# Fitting a minibinder to a strand and helix of an RNA phosphodiesterase

On the surface of the RNA 2',3'-cyclic phosphodiesterase from Stutzerimonas nosocomialis, an exposed strand lies beside a helix and the loop leading into it. A 64-residue minibinder covered this patch, and a script mutated it in rounds, always starting from the best design so far, the incumbent. Every structure and binding verdict here came from computation, with nothing measured.

Target sequence: MSDPTLRLFFALPCPDPLRSVLSAWRDGLGLDGRPVAPANLHLTLAFLGSLPSTRLPQLRRIGAALQCHHRFELHLQRLEQWKHGLTVLMPDAPPQALLELQRDLGQRLVAQGLAQDNPDFRPHVTLFRQAAPIARHPQVSLRWPAERVVLCLSENLPGGVRYREMDSWPLPPETR

Starting binder: DDDDDEEIKEVMKEFLKKIKKKYKPNLIKAGYIKKGNIVAFYVAFYDEKTKSWYLDAFLYTLKR

The predicted pose of the binder on its target:
Amino acid sequence: MSDPTLRLFFALPCPDPLRSVLSAWRDGLGLDGRPVAPANLHLTLAFLGSLPSTRLPQLRRIGAALQCHHRFELHLQRLEQWKHGLTVLMPDAPPQALLELQRDLGQRLVAQGLAQDNPDFRPHVTLFRQAAPIARHPQVSLRWPAERVVLCLSENLPGGVRYREMDSWPLPPETR
Amino acid sequence: DDDDDEEIKEVMKEFLKKIKKKYKPNLIKAGYIKKGNIVAFYVAFYDEKTKSWYLDAFLYTLKR
Repeated sequence: MSDPTLRLFFALPCPDPLRSVLSAWRDGLGLDGRPVAPANLHLTLAFLGSLPSTRLPQLRRIGAALQCHHRFELHLQRLEQWKHGLTVLMPDAPPQALLELQRDLGQRLVAQGLAQDNPDFRPHVTLFRQAAPIARHPQVSLRWPAERVVLCLSENLPGGVRYREMDSWPLPPETR
Repeated sequence: DDDDDEEIKEVMKEFLKKIKKKYKPNLIKAGYIKKGNIVAFYVAFYDEKTKSWYLDAFLYTLKR
């Protein structure tokens, strides 16, 4: 029997109770599409794909090493629609701390053969998949404190995809 | 708690003041959701120029 493979990614989870505000606002838009479950709201830092479970110790060491990065505030200000009705929130200007965190994570993953280089990191939070085009773009200003990095398992369940936090690493506050 | 309720009221008052000054909205919906000592404050309003709703939201930690 071979080790099970796990569909994994690193992310910033949407903090509670902001998750509830965001999901309620999103539902109120009335878009025809597939809303992301409130529990699944997140910003992906690195997608790993399917890896054998024997890789978890390496991933955990990488996650712990990221704790040298301080927490920051993500300010989501722009709603965009991408291919196939993917409807996302994006910052107007990604915070430098986010870009440094993601670059460091990416370099560590490439060095361990756990991911490929991703030079086109576009930070975003998915709200809907397969949504109809928006006739009127809503305006938004969501201040999202990013205080931890998580390693998530993507599980296909009968009711849809569920993201489960396998590990969590708090980020320290910024020192002067 | 009464201290928490007063702190929430004060934060909401200042939040609404800033929104009304900046946007001068005709119709406002405001509220909060509390989980432990973390509060998500939100204001939604309709902007006649864009014919759309705005949402502004942030997290606040109660001092206790």

At the start, the binder's third strand paired with the target's strand through backbone hydrogen bonds to Gln139, Ser141 and Arg143. Side chains from the binder's sheet rested on target Pro17 in the loop and on Val21 and Trp25 in the helix.

## Round 1: Ala40His + Leu59Ala

Binder Ala40, on the second strand, rested on target Pro17, while Leu59, on the third, touched target Pro15, Pro17, Leu18 and Pro145. Set against the incumbent, the double mutant was predicted to bind far worse.

It had no reliable bound structure. Histidine may have crowded the loop, or alanine may have left a hydrophobic gap.

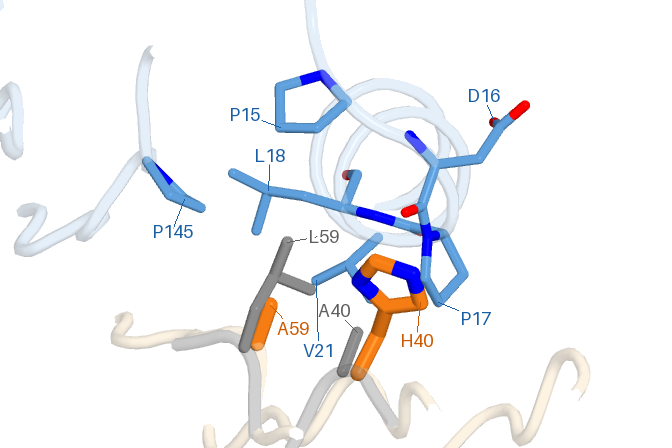
Ala40His and Leu59Ala overlaid on the incumbent's pose near target Pro17, Leu18 and Pro145, with old side chains gray, new ones orange and target residues blue. Each close-up shows one of several predicted models, with close polar atoms joined by dashes; the discussion ignores those that don't recur across predictions.

## Round 2: Phe58Leu

Binder Phe58, on the pairing strand, lay against target Arg143. Changing it to leucine made predicted binding much weaker.

The variant could not be placed with confidence. An aromatic ring can stack against arginine's flat, charged tip as leucine cannot, which might explain the loss.

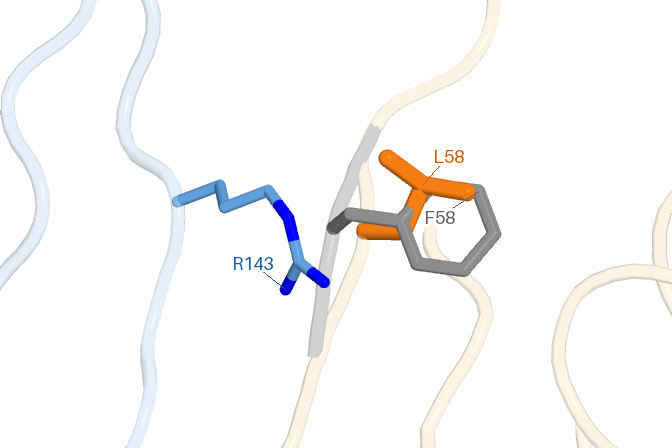
Phe58Leu beside target Arg143.

## Round 3: Tyr42Trp + Ala57Ser

Binder Tyr42, on the second strand, touched target Val21, and Ala57 made backbone hydrogen bonds with target Ser141 and Arg143. When introduced together, the mutations impaired modelled binding.

Both positions kept those contacts, and binder Asp56 even gained a hydrogen bond to target Ser141. The contacts did not explain the decline.

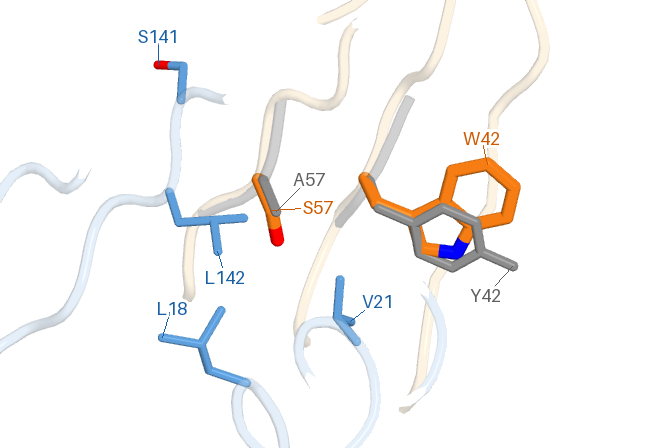
Tyr42Trp and Ala57Ser with target Leu18, Val21, Ser141 and Leu142.

## Round 4: Tyr54Arg + Thr61Lys

On the binder's third strand, Tyr54 leaned on target Gln139, while Thr61 had no lasting partner. The computed outlook for this pair was strongly positive, and the variant became the incumbent.

Arg54 still leaned on Gln139, and Lys61 found no steady contact. Binder Lys51 stopped packing against target Arg136, and binder Asp56 lost its salt bridge to target Arg143. None of this accounted for the gain, and neither mutation could be credited alone.

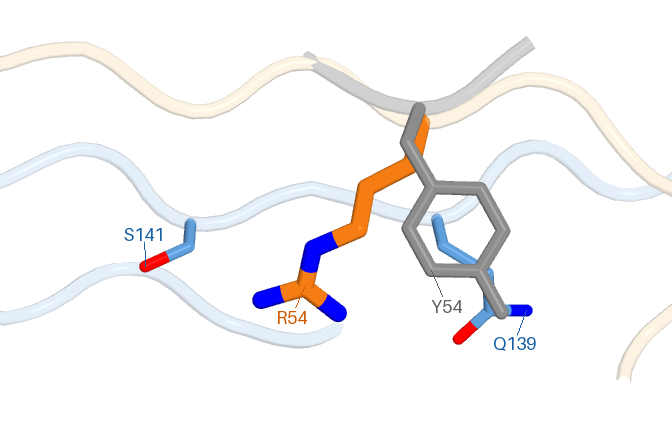
Tyr54Arg near target Gln139 and Ser141.

## Round 5: Leu55Ile + Ala57His + Phe58Trp

Binder Leu55 touched target Trp25 and Leu142 and, like Ala57, bonded to the target strand's backbone. Phe58 lay against target Arg143. With all three mutations in place, the binder was predicted to fall far short of the incumbent.

No dependable complex emerged. Side chains alternate sides along a strand, so histidine at 57 probably pointed into the same packed face as residue 55, perhaps without enough room.

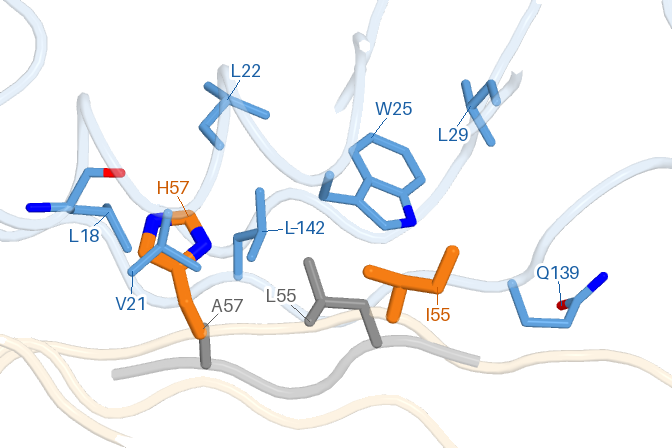
Leu55Ile and Ala57His overlaid on the incumbent's pose near target Val21, Trp25 and Leu142.

## Round 6: Leu55Phe

Binder Leu55, which sat against target Trp25 and Leu142, now changed alone. Compared with the incumbent, the phenylalanine variant showed superior predicted binding and was carried forward.

Phe55 kept those contacts and the backbone bonds to target Gln139 and Ser141, and it also reached target Val21. The larger ring probably filled the hydrophobic space between helix and strand more completely.

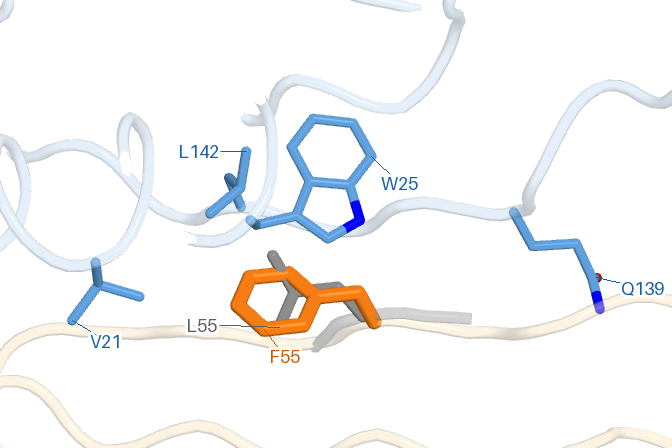
Leu55Phe among target Val21, Trp25, Gln139 and Leu142.

## Round 7: Phe55Lys + Asp56Ala

Binder Phe55 nestled among target Val21, Trp25 and Leu142, and its neighbor Asp56 touched target Ser141. Replacing both made the design a far poorer binder in the prediction.

Its placement became uncertain. The likeliest cost was putting lysine's charge among hydrophobic side chains, where little could replace the water around it.

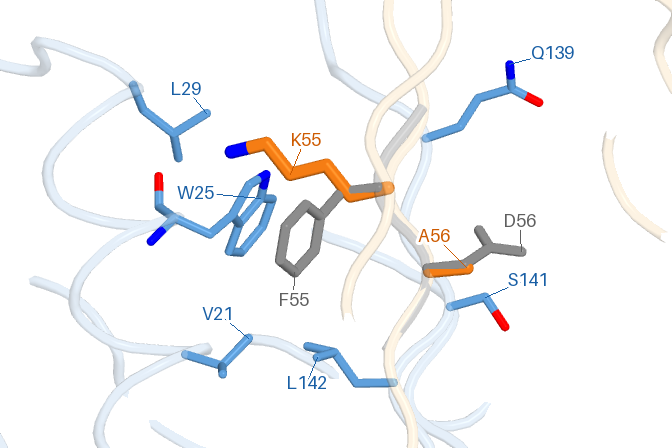
Phe55Lys and Asp56Ala overlaid on the incumbent's pose near target Trp25, Ser141 and Leu142.

## Round 8: Ala40Trp + Asp47Thr

On the binder's second strand, Ala40 met target Pro17, and Asp47 only grazed target Gln139. Introducing tryptophan and threonine there severely impaired predicted binding.

There was no trustworthy pose to inspect. Tryptophan was plausibly too bulky for a spot where even alanine already reached the target.

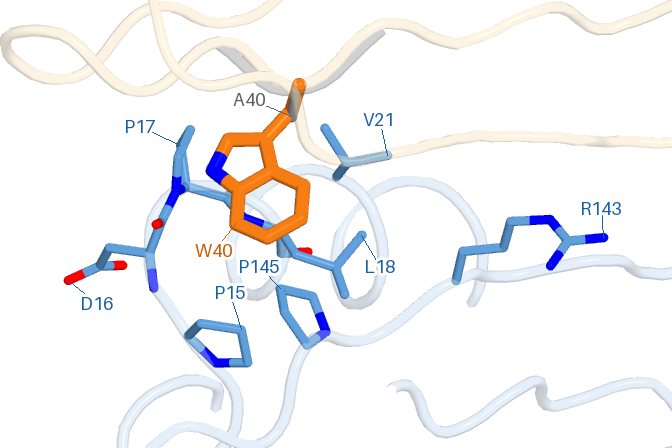
Ala40Trp overlaid on the incumbent's pose near target Pro17, Leu18 and Val21.

## Round 9: Asp47Thr + Phe55Asn

Binder Asp47 sat at the fringe by target Gln139, whereas Phe55 contacted target Val21, Trp25 and Leu142. The predicted outlook for this combination was strongly negative.

No convincing bound arrangement appeared. Small, polar asparagine probably could not replace the ring's packing, although Asp47Thr, present in the previous round too, may have contributed.

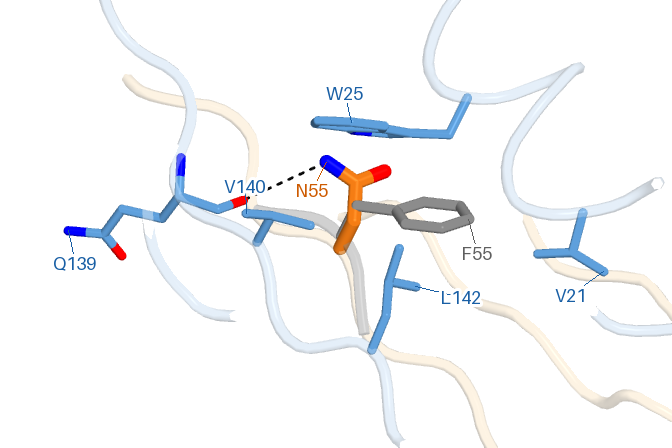
Phe55Asn with target Val21, Trp25 and Leu142.

## Round 10: Ala40Val + Leu59Trp

Binder Ala40 and Leu59 shared target Pro17, and Leu59 also reached Pro15, Leu18 and Pro145. With both enlarged, the binder was predicted to underperform the incumbent.

Val40 added contacts with target Leu18 and Val21. Trp59 hydrogen-bonded to target Glu73 but kept only Pro145 of leucine's partners. Losing the fit against the loop may have outweighed the additions.

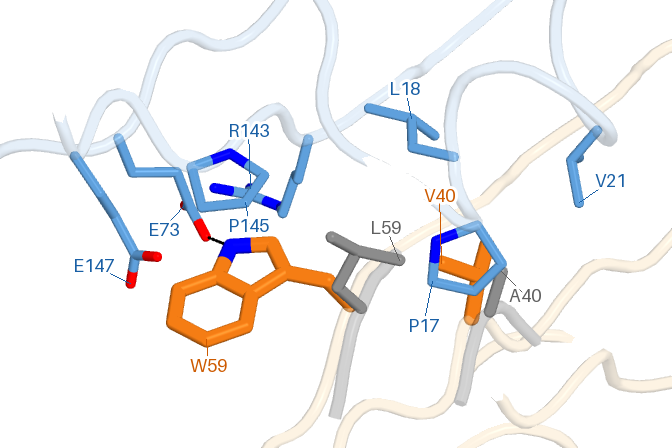
Ala40Val and Leu59Trp near target Pro17, Val21, Glu73 and Pro145.

## Round 11: Phe55Tyr

This mutation added a hydroxyl to the binder ring lying against target Val21, Trp25 and Leu142. Beside the incumbent, the variant's computed binding was inferior.

Tyr55 retained the same partners and backbone bonds. The penalty may have come from partly burying a polar group without giving it a hydrogen bond.

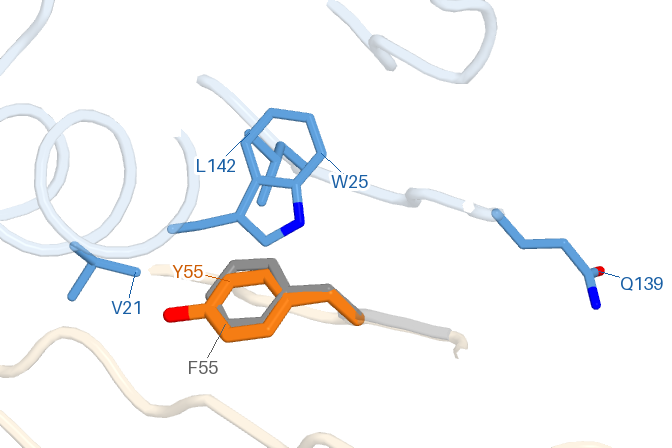
Phe55Tyr among target Val21, Trp25, Gln139 and Leu142.

## Round 12: Asn37Asp + Ile38Glu + Ser52Arg

Binder Asn37, in a loop, had no regular target contact. Ile38, on the second strand, touched target Pro17, and Ser52, on the third, hydrogen-bonded to target Gln139. Together the mutations improved predicted binding, giving a new incumbent.

Arg52 lay along target Arg136 and Gln139 and hydrogen-bonded to the backbone of His137. Asp37 remained unengaged, and Glu38 merely brushed target Asp16 and Pro17. Elsewhere, binder Thr50 gained a backbone hydrogen bond with target Arg136, and Ala40 reached target Leu18 and Val21, while Phe55 lost target Leu142 and Leu59 lost target Leu18. Arginine's reach plausibly extended the interface, though its share was not isolated.

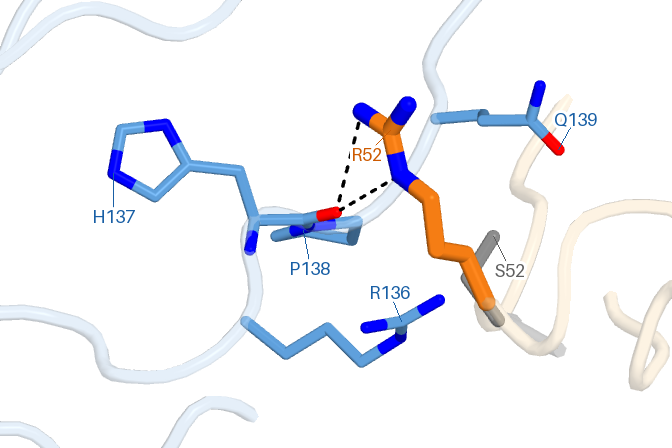
Ser52Arg beside target Arg136, His137, Pro138 and Gln139.

## Round 13: Glu38Lys + Arg52His

Binder Glu38 skimmed target Asp16 and Pro17, while Arg52 engaged target Arg136, His137 and Gln139. When introduced, the pair had no clear effect on predicted binding, so the incumbent stayed.

Lys38 remained peripheral. His52 kept the His137 bond and Gln139 contact, although it and binder Thr50 both lost target Arg136. The retained interactions may have been the ones that mattered.

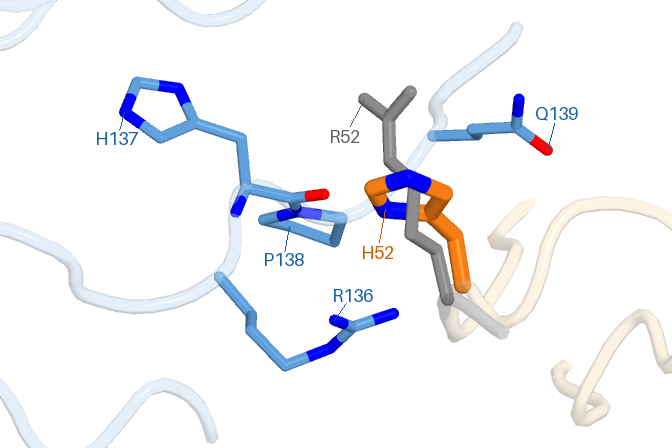
Arg52His beside target Arg136, His137, Pro138 and Gln139.

## Round 14: Lys51Glu

Binder Lys51, at the start of the third strand, had a backbone hydrogen bond with target Arg136. The computed outlook for reversing its charge was neutral, and the mutation was not kept.

Glu51 made only glancing contact with Arg136. Placing opposite charges near each other did not produce a salt bridge, perhaps because both remained well solvated.

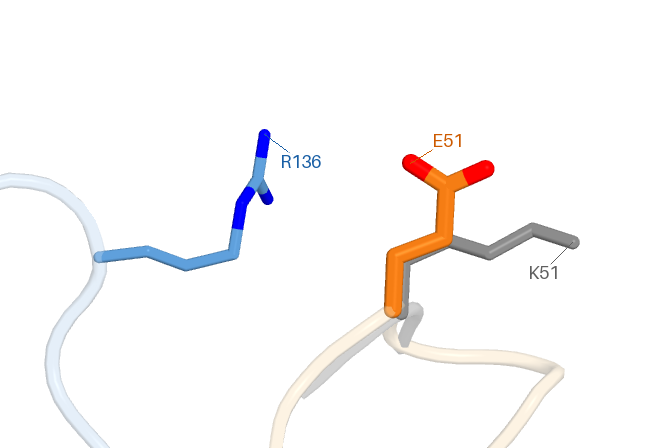
Lys51Glu near target Arg136.

## Round 15: Ala40Gln + Asp56Glu + Leu59Trp

Binder Ala40 touched target Pro17, Leu18 and Val21, Asp56 met target Ser141, and Leu59 covered target Pro15, Pro17 and Pro145. Carrying all three mutations, the binder trailed the incumbent by a wide predicted margin.

Its bound position was unresolved. Longer, polar glutamine probably suited the snug site at 40 poorly, and tryptophan may again have disturbed the packing at 59.

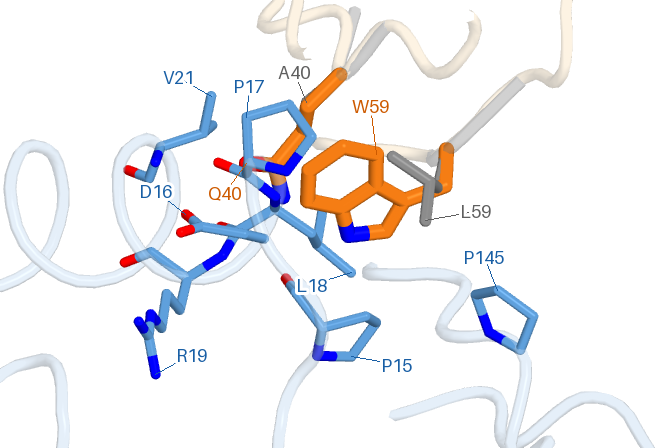
Ala40Gln and Leu59Trp overlaid on the incumbent's pose near target Pro15, Pro17, Val21 and Pro145.

## Round 16: Ala44Ile + Trp53Asn

Binder Ala44, on the second strand, made no consistent target contact, and Trp53 bonded to target Gln139 only through its backbone. Set against the incumbent, this variant had better predicted binding and replaced it.

Ile44 reached target Trp25, Asn53 preserved the backbone bond, and binder Phe55 gained target Leu22 and recovered Leu142. A fuller hydrophobic cluster was a likely reason, though either mutation could have helped it form.

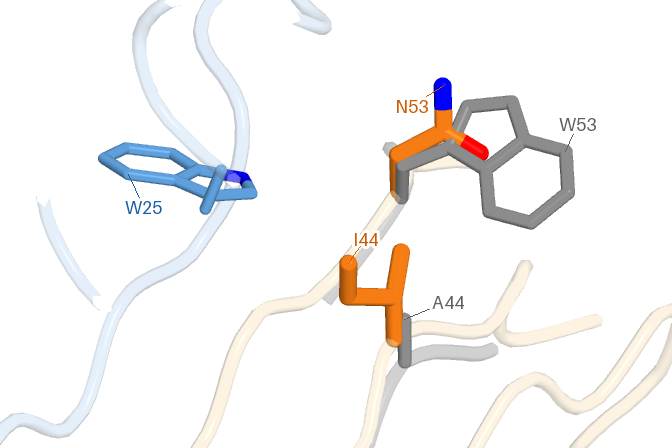
Ala44Ile and Trp53Asn near target Trp25.

## Round 17: Asp56Ala

By now binder Asp56 only brushed target Val140 and Ser141. Trimming it to alanine left expected binding about the same, and the incumbent was retained.

Ala56 still grazed Ser141, and binder Arg54 gained a hydrogen bond to the backbone of target Val140. The acid seemed dispensable here, which pointed toward Phe55Lys as the main problem in round 7.

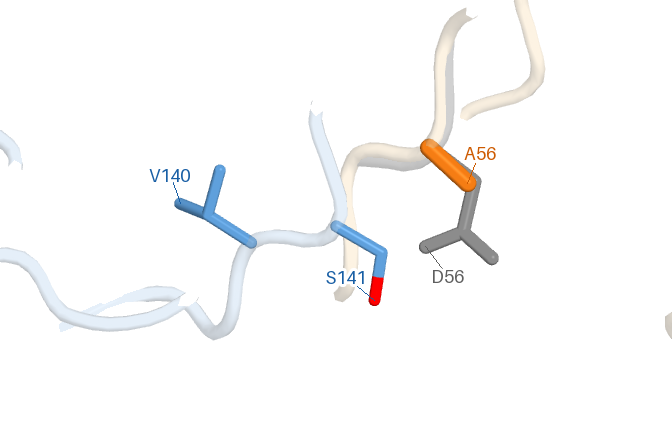
Asp56Ala beside target Val140 and Ser141.

## Round 18: Lys35Arg + Lys51Leu + Phe55Arg

Binder Lys35, on the first strand, formed a salt bridge with target Asp16 and touched Pro17. Lys51 skimmed target Arg136, and Phe55 sat among target Val21, Leu22, Trp25 and Leu142. Introduced together, the mutations sharply impaired predicted binding.

No credible complex was obtained. Arginine at 55 probably brought charge into the hydrophobic cluster, though the other changes could not be cleared.

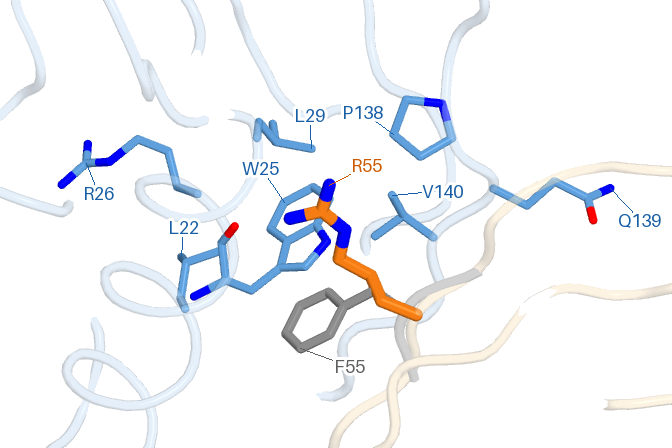
Phe55Arg overlaid on the incumbent's pose near target Leu22, Trp25 and Val140.

## The resulting design

The best design came from round 16 and was predicted to bind far better than the start. It carried Asn37Asp + Ile38Glu + Ala44Ile + Ser52Arg + Trp53Asn + Tyr54Arg + Leu55Phe + Thr61Lys.

Final binder: DDDDDEEIKEVMKEFLKKIKKKYKPNLIKAGYIKKGDEVAFYVIFYDEKTKRNRFDAFLYKLKR

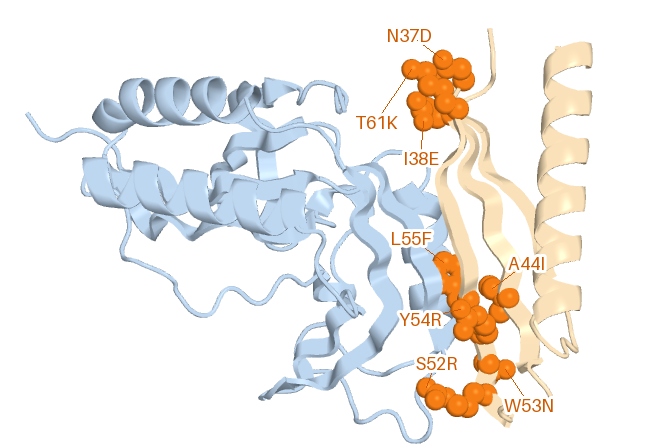
The final complex, with the target pale blue, the binder pale orange and side chains that differ from the start as orange spheres.

## What this target wanted

The predictions favored a binder strand paired to target Gln139, Ser141 and Arg143 through the backbone at positions 53, 55 and 57, with hydrophobic side chains covering the adjacent helix. Phenylalanine at 55 was the clearest preference, beating both leucine and tyrosine. Variants with charged or small polar residues there fared far worse.

Around that ring, the favored binder had isoleucine at 44 against target Trp25, tyrosine at 42 against Val21, small alanines at 40 and 57, and leucine at 59 against the target's prolines. Variants with larger residues at 40, 57 or 59 all lost ground, though always alongside other mutations. Binder Ile33 and the Lys35 salt bridge persisted without being tested alone. Phe58 was worth keeping over leucine, even though it had no steady target contact in the final model.

At the rim, the predictions accepted arginine or histidine at binder position 52, each bonding to the backbone of target His137, and tolerated charge changes at 38, 51 and 56. They favored keeping such polar variety at the edges, and avoiding buried charge or excess bulk in the center.